# A Nanobody for a BLUF Domain Protein: Predict Each Mutation

The target is the BLUF domain-containing protein from Sphaerotilaceae.

Target sequence: MFERLVYVSRAAPGVGARDAYDIVRTAHNRNSQLGLTGALVFVDGHFVQVLEGDAFHLRQRFAVIAADPRHTDVQVREHVAIDERLFPDEWMALRHGDEVPETMRREFVDAAGAAPHHWSAERLLAYVRAACAGAAAPR

Starting nanobody (the binder): QVQLVESGGGLVRTGGSLRLSCAASGSTEGLYFTKWYRQAPGLQREWIATIYSDGDTYYASSVEGRFTGSRENEETVYLYLNNLEPEDTAVYYCEVLDILSVRLYWGQGTQVTVSS

A model of the two together, with the target as the first chain:
Amino acid sequence: MFERLVYVSRAAPGVGARDAYDIVRTAHNRNSQLGLTGALVFVDGHFVQVLEGDAFHLRQRFAVIAADPRHTDVQVREHVAIDERLFPDEWMALRHGDEVPETMRREFVDAAGAAPHHWSAERLLAYVRAACAGAAAPR
Amino acid sequence: QVQLVESGGGLVRTGGSLRLSCAASGSTEGLYFTKWYRQAPGLQREWIATIYSDGDTYYASSVEGRFTGSRENEETVYLYLNNLEPEDTAVYYCEVLDILSVRLYWGQGTQVTVSS
Repeated sequence: MFERLVYVSRAAPGVGARDAYDIVRTAHNRNSQLGLTGALVFVDGHFVQVLEGDAFHLRQRFAVIAADPRHTDVQVREHVAIDERLFPDEWMALRHGDEVPETMRREFVDAAGAAPHHWSAERLLAYVRAACAGAAAPR
Repeated sequence: QVQLVESGGGLVRTGGSLRLSCAASGSTEGLYFTKWYRQAPGLQREWIATIYSDGDTYYASSVEGRFTGSRENEETVYLYLNNLEPEDTAVYYCEVLDILSVRLYWGQGTQVTVSS
């Protein structure tokens, strides 16, 4: 059975773009071995991640992610059974900084600084998909 | 549902020791890790330790060598605080992951105060 998990979190103090790149490099190695796919968006100190794959491997991978001290305030916004993956060809797509269109970066940051923690799973998924599609647009 | 209660905090002199407890109740069959955090007034929460269900432990550099975590059983984890200093004064929280439900839970915290 395949599942999808969506979570939001806050980066720990001092965590930046370089750390996001290192996280994705590790995810590429692990996800390819476990048949997991997904995407990670990192903007204004917040992470939103989508993981898809086999229920057992997905849950074990999430346990490692949730333990990681590079972020806090981890909230699972969706955990559901799926028939089709949203990111079937991506071990872990990464979008951060200006790889995310400016209008989308502004949407991600609200006046209270907690926008993604207030969003529904549907809004988070749409955002992640749009960020990944936008970054792939040119050339 | 899982409920967490931290306990064992108190007032202690510099150089003293305390044992904190994180006790879980409810649907505890899937508890996977317990993390300890602390938060001093006006500061962000700081991760300090992780204790896994198999007993493996990891520590922040700020407390390594002074704090020791151990798992008593599936429901209870201890954090031993040794050689306490005034800078260790904070509210200490535990967080657990239930891997069966894929949910994270927090306790209400326990106050540790270290006097000079």

Every structure and every binding outcome below is computed, by scoring interfaces that a model generated, and none is measured. Residues are numbered sequentially along each chain.

## Step 1: I99H and V102N

Do I99H and V102N together give this binder better affinity for the target than the baseline, here the starting design, has?

Result: No, the predicted affinity is far poorer, and the baseline stays. Both residues sit in CDR3. In the baseline, I99 lies against the target's R59, while V102 nestles among the target's L5, R59, F62 and H79. With H99 and N102, the model finds no placement on the target that it trusts. Polar N102 is probably a poor stand-in for a greasy valine there, but the pair is tested together, so neither mutation can be singled out.

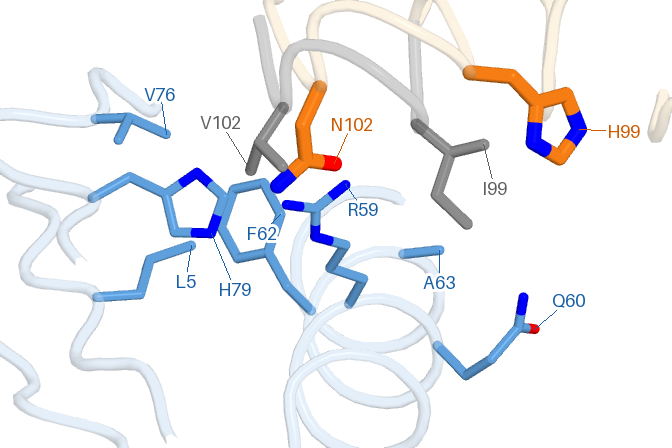
Close-up of I99H and V102N laid onto the earlier design's pose, with old side chains gray, new ones orange, and the target's L5, R59, Q60, F62, A63, V76 and H79 blue. Dashes in these pictures mark polar contacts in a single prediction; the text counts only contacts that most of the models share.

## Step 2: Y32F, S101N and L104Q

Which better describes the Y32F, S101N and L104Q variant: a stronger binder than the baseline, or a weaker one?

Result: A much weaker one, by prediction, so the baseline is unchanged. In CDR1, Y32 rests on the target's A63. In CDR3, S101 only grazes the target's H79, and L104 sits against the target's V74. None of these contacts can be traced in the variant, which has no reliable pose. Q104 may do the most harm, since it puts a polar side chain against a greasy valine, but the three mutations are not separated.

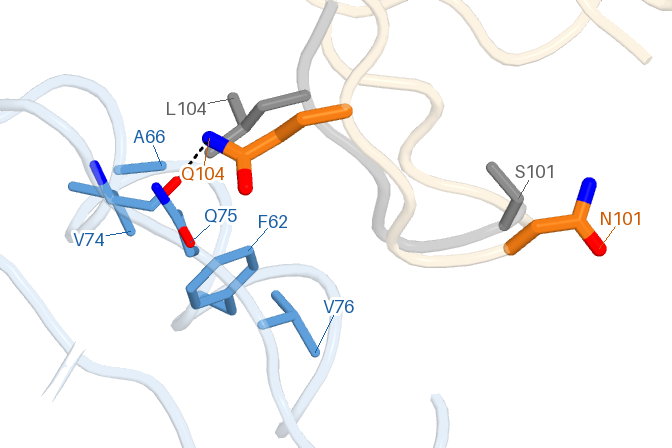
Close-up of S101N and L104Q, with the target's F62, A66, V74, Q75 and V76.

## Step 3: F33V, L100K and L104I

I only have budget for variants that improve binding. Does the F33V, L100K and L104I combination qualify?

Result: It doesn't; predicted binding drops sharply, and the baseline holds. F33, in CDR1, covers the target's A66 and A67. In CDR3, L100 makes a hydrogen bond to the target's R59 through its backbone, and L104 touches V74. The variant has no dependable pose. One plausible problem is K100, whose positive charge arrives close to the positively charged R59. V33 and I104 change at the same time, so this remains a guess.

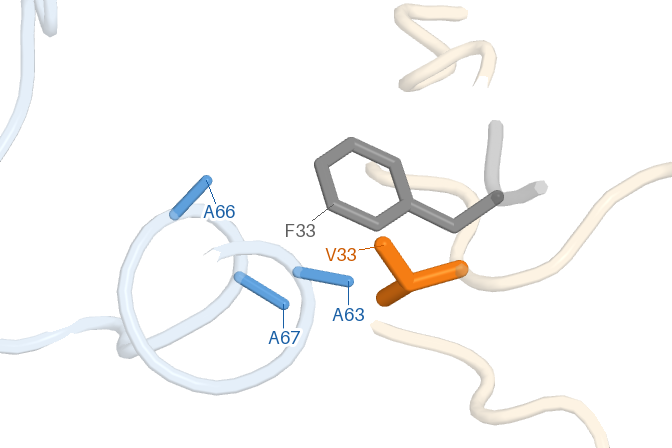
Close-up of F33V, with the target's A63, A66 and A67.

## Step 4: K35Y and L97Y

Could you give me your best estimate of whether K35Y plus L97Y strengthens, weakens or preserves binding to the target?

Result: Weakens it, and by a large margin in this estimate; the baseline is kept. The side chain of K35, in CDR1, hydrogen-bonds to the backbone of the target's A66 and also lies along A67. L97, in CDR3, presses on the target's F62 and A63. With both changed to tyrosine, the model no longer places the binder convincingly. Perhaps tyrosine cannot replace lysine's long, charged chain, though L97Y could equally be at fault.

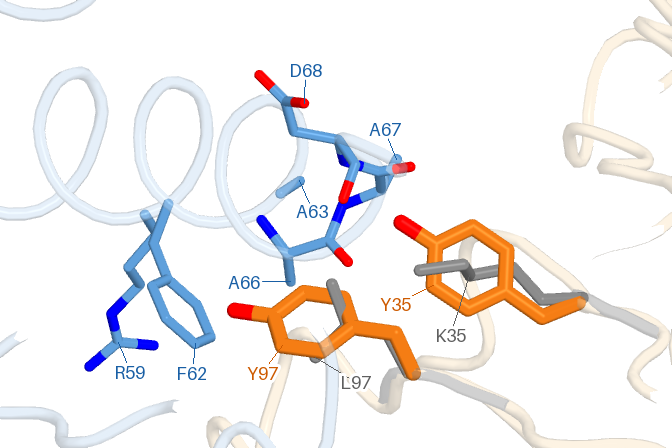
Close-up of K35Y and L97Y laid onto the earlier design's pose, with the target's R59, F62, A63, A66, A67 and D68.

## Step 5: I99S

I was wondering whether you might tell me if the I99S change makes this binder a weaker binder of the target.

Result: Yes, a far weaker binder, according to the prediction, and the baseline stays. This is a single mutation, so the loss belongs to it. I99 packs its greasy CDR3 side chain on the target's R59, and with S99 no trustworthy pose remains. The likely reason is that serine is small and polar, and gives up most of that hydrophobic surface.

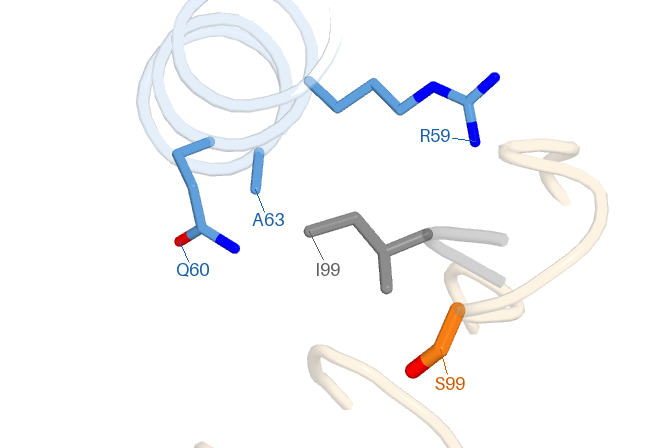
Close-up of I99S laid onto the earlier design's pose, with the target's R59, Q60 and A63.

## Step 6: I99H

Is the interaction with the target likely to be reinforced by I99H?

Result: No, it is likely to be badly undermined, so the baseline does not move. The same CDR3 contact with the target's R59 is at stake, and again the model offers no pose it can stand behind. Histidine is much larger than serine, so size alone does not rescue this position. Its polarity is the probable drawback, as it was for serine.

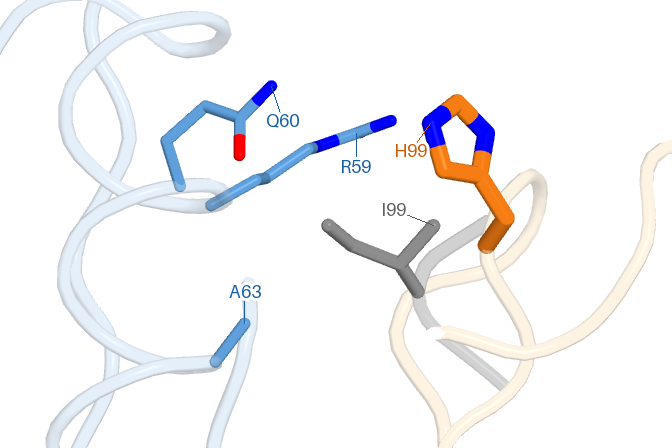
Close-up of I99H, with the target's R59, Q60 and A63.

## Step 7: L97S and L104V

Do L97S and L104V give this binder better affinity for the target than the baseline has?

Result: No, much poorer affinity is predicted, and the baseline survives. Both positions are in CDR3: L97 sits on the target's F62 and A63, and L104 on V74. Neither contact can be followed into the variant, whose pose is unreliable. S97 is the more drastic swap, as it trades a greasy side chain for a small polar one beside a phenylalanine, but the test does not isolate it from L104V.

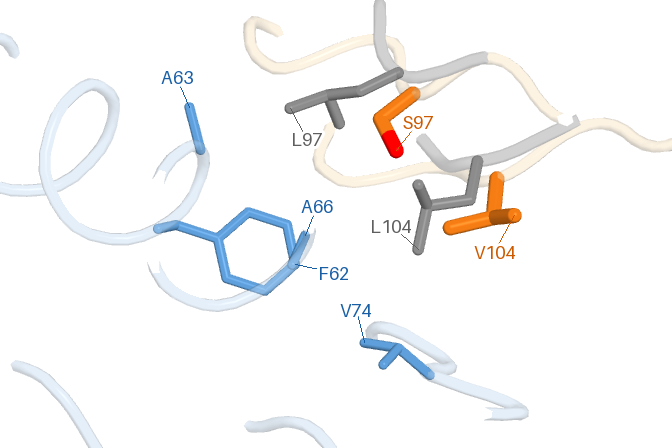
Close-up of L97S and L104V laid onto the earlier design's pose, with the target's F62, A63, A66 and V74.

## Step 8: F33Q and T50V

Which better describes the F33Q and T50V variant: a stronger binder than the baseline, or a weaker one?

Result: A far weaker one, the model expects, leaving the baseline in place. F33, in CDR1, lays its ring on the target's A66 and A67, while T50, in CDR2, has no steady contact with the target. The variant yields no credible pose. Losing the aromatic ring to a polar glutamine is the likelier cause, although T50V is not ruled out.

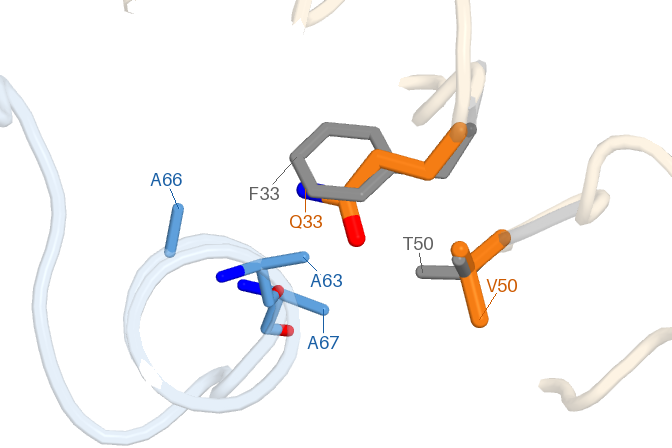
Close-up of F33Q and T50V laid onto the earlier design's pose, with the target's A63, A66 and A67.

## Step 9: Y52F

I only have budget for variants that improve binding. Does Y52F qualify?

Result: It qualifies; binding is predicted to go up, and the variant with F52 becomes the new baseline. In CDR2, Y52 rests on the target's A67, and F52 does the same. The only chemical difference is a lost hydroxyl group. Shedding that polar group may suit the greasy alanine, though the contact itself looks unchanged.

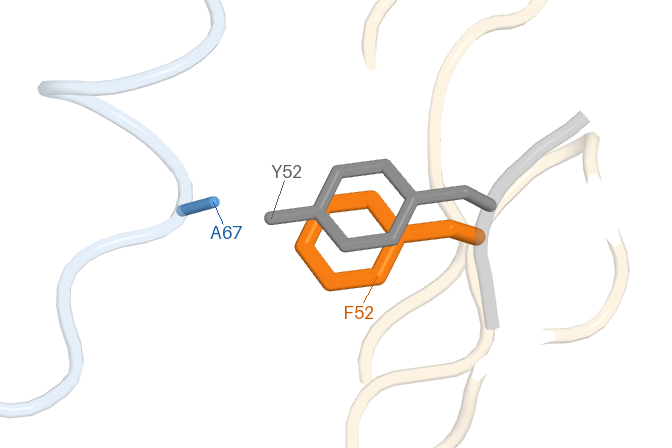
Close-up of Y52F, with the target's A67.

## Step 10: F33Y and Y58E

Could you give me your best estimate of whether F33Y with Y58E strengthens, weakens or preserves binding to the target?

Result: Strengthens it, by this estimate, and both mutations join Y52F in the baseline. In CDR1, Y33 keeps the hold that F33 had on the target's A66 and A67. In CDR2, Y58 has no steady contact, whereas E58 just brushes the target's P69. These small differences do not explain the gain, and the pair cannot be split. What can be said is that an aromatic ring persists at position 33.

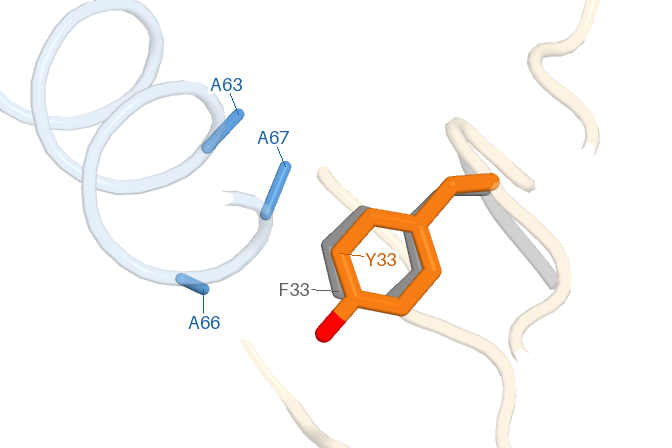
Close-up of F33Y, with the target's A63, A66 and A67.

## Step 11: S101R

I was wondering whether you might tell me if the S101R change makes this binder a weaker binder of the target.

Result: Yes, a weaker binder is predicted, and the baseline remains. S101, in CDR3, makes only a glancing contact with the target's H79, and so does R101, so the contacts do not account for the loss. One possibility is charge: arginine adds a positive charge to a loop that already lies against the target's R59.

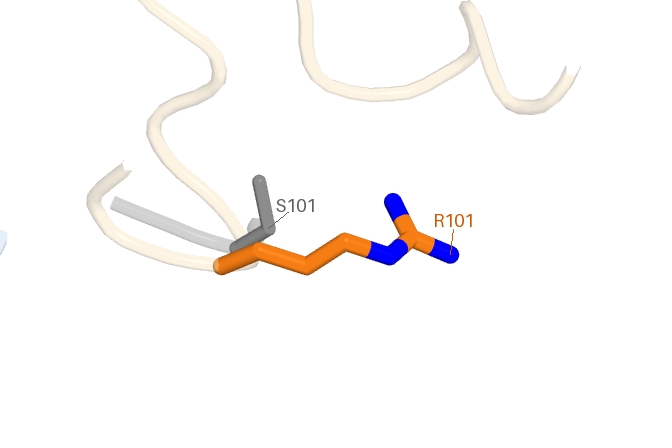
Close-up of S101R, where no target residue is close enough to be drawn.

## Step 12: I99S

Is the interaction with the target likely to be reinforced by I99S, now made in the improved baseline?

Result: No, it is likely to be severely undermined, so the baseline stands. Here I99 reaches the target's Q60 and A63 as well as R59, and S99 again leaves the model without a firm pose. The same inference applies as before: small, polar serine gives up greasy contact surface.

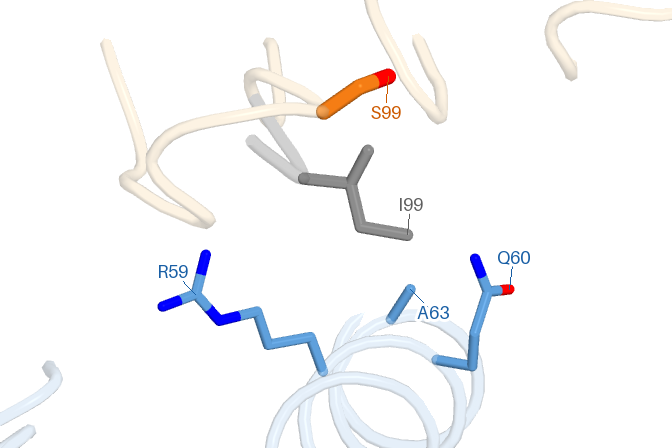
Close-up of I99S laid onto the earlier design's pose, with the target's R59, Q60 and A63.

## Step 13: I99S and S101R

Do I99S and S101R together give this binder better affinity for the target than the baseline has?

Result: No, poorer affinity is predicted, and the baseline is retained. The drop is smaller than for I99S alone, however, and the pose can now be read. S99 keeps only light touches on the target's R59 and A63 and loses Q60, while R101 still skims H79. The thinner contact at position 99 fits the loss. Why R101 softens it is not visible in the contacts.

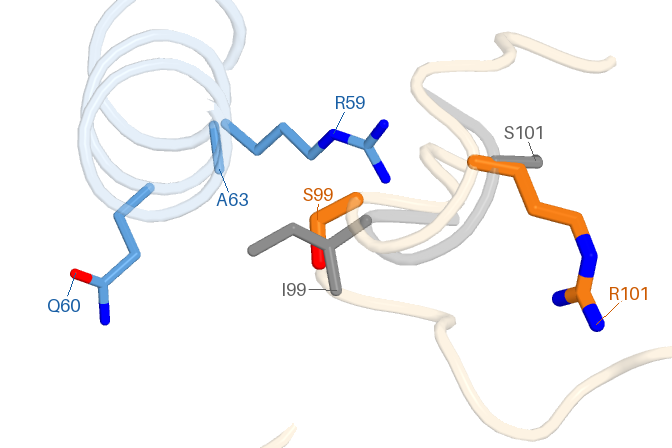
Close-up of I99S and S101R, with the target's R59, Q60 and A63.

## Step 14: Y32A, E58W and L104M

Which better describes the Y32A, E58W and L104M variant: a stronger binder than the baseline, or a weaker one?

Result: A weaker one, by prediction, and the baseline is not replaced. In CDR1, A32 hardly reaches the target's A63, where Y32 sat firmly. In CDR2, W58 gains a solid contact with P69. In CDR3, M104 keeps L104's contacts with F62 and V74, and the binder's L97 also gains F62. The missing ring at position 32 may outweigh these gains, but the mutations came together.

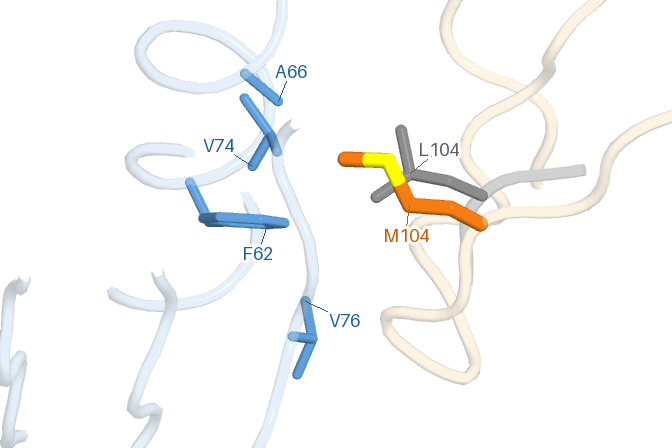
Close-up of L104M, with the target's F62, A66, V74 and V76.

## Step 15: Y32E

I only have budget for variants that improve binding. Does Y32E qualify?

Result: It doesn't; predicted binding goes down, and the baseline stays. This mutation stands alone in CDR1. E32 has only a faint contact with the target's A63, and the binder's I99 loses its own contact there, while L97 picks up F62. Glutamate probably fails because it offers a charge, not a ring, to a greasy alanine.

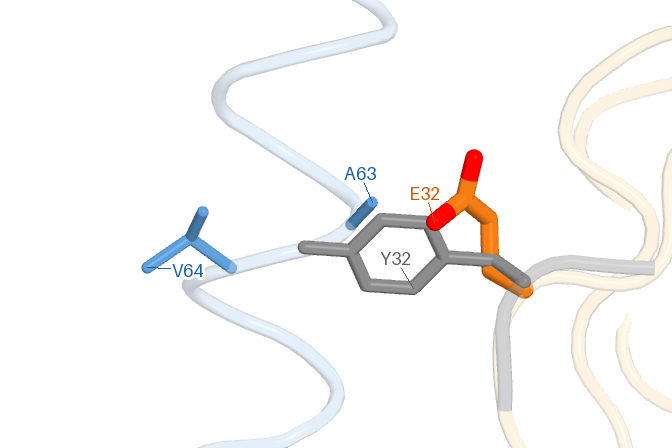
Close-up of Y32E, with the target's A63 and V64.

## Step 16: Y33N, L97Y and L104V

Could you give me your best estimate of whether Y33N, L97Y and L104V strengthen, weaken or preserve binding to the target?

Result: They weaken it greatly, by this estimate, and the baseline is untouched. In CDR1, Y33 covers the target's A66 and A67; in CDR3, L97 meets A63, and L104 meets F62 and V74. The variant has no pose worth trusting. N33 removes an aromatic ring, a likely contributor, but the blame cannot be divided among the three.

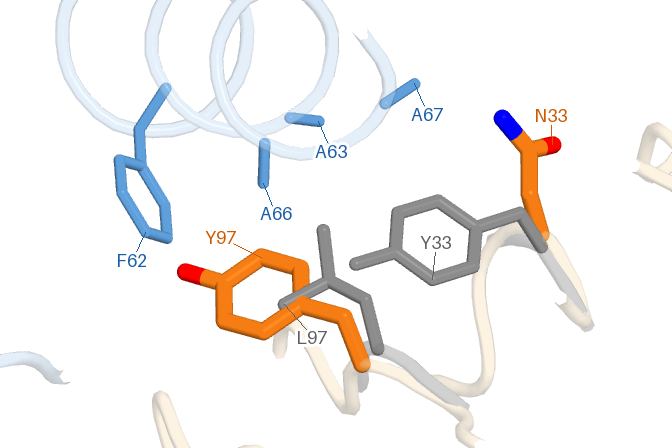
Close-up of Y33N and L97Y laid onto the earlier design's pose, with the target's F62, A63, A66 and A67.

## Step 17: I99S, S101R and R103E

I was wondering whether you might tell me if the I99S, S101R and R103E change makes this binder a weaker binder of the target.

Result: Not weaker; stronger, in fact, by prediction, and all three CDR3 mutations enter the baseline. S99 and R101 touch the target as lightly as they did in step 13, where the pair without R103E lost. Adding E103 therefore makes the difference in this setting, yet neither R103 nor E103 has a steady target contact. Perhaps swapping a positive charge for a negative one suits a loop lying near the target's R59.

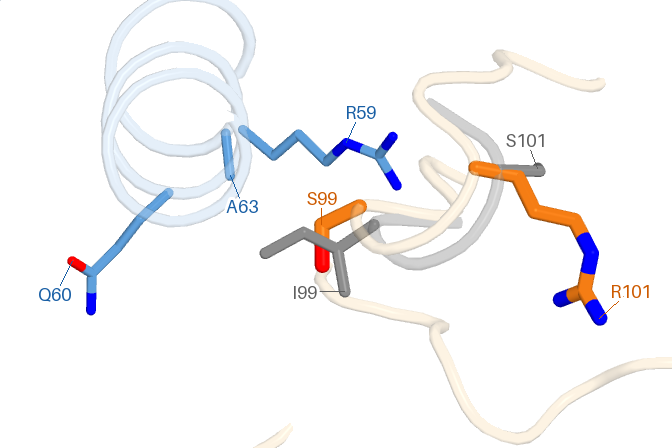
Close-up of I99S and S101R, with the target's R59, Q60 and A63.

## The Final Design

Overall best design, carrying F33Y, Y52F, Y58E, I99S, S101R and R103E: QVQLVESGGGLVRTGGSLRLSCAASGSTEGLYYTKWYRQAPGLQREWIATIFSDGDTEYASSVEGRFTGSRENEETVYLYLNNLEPEDTAVYYCEVLDSLRVELYWGQGTQVTVSS

It is predicted to bind far better than the starting design, with moderate confidence in the modelled interface.

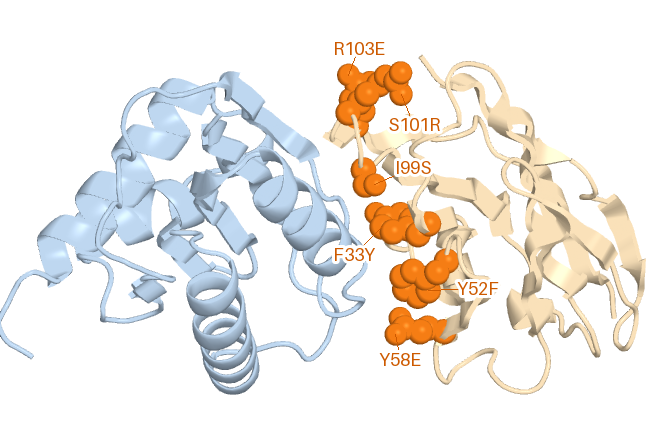
The whole final complex, with the target pale blue, the binder pale orange, and the side chains that differ from the start shown as orange spheres.

## What This Target Wants from a Binder

The predictions favor a mostly greasy, ring-bearing surface against the target's helical residues F62, A63, A66 and A67. Position 32 wants an aromatic ring on A63: glutamate alone weakens binding, and alanine loses in company. Position 33 also seems to want a ring, since phenylalanine and tyrosine both serve, while valine, glutamine and asparagine appear only in failed combinations. At position 52, phenylalanine is preferred to tyrosine over A67.

K35 is worth keeping for its side-chain hydrogen bonds to the backbone of A66 and A67, although its one replacement was tested alongside another. L97, V102 and L104 supply greasy contacts to A63, to the L5, R59, F62 and H79 group, and to V74. Every replacement tried there lost, but always in company, so caution is better than certainty. L100 contributes a backbone hydrogen bond to R59, and the framework's W47 rests on P69.

Position 99 depends on its surroundings. Serine or histidine alone is heavily penalized, yet serine is accepted alongside R101 and E103. The predictions therefore favor avoiding polar swaps at the greasy contacts, avoiding extra positive charge in CDR3 unless it is balanced, and testing neighboring mutations together as well as singly.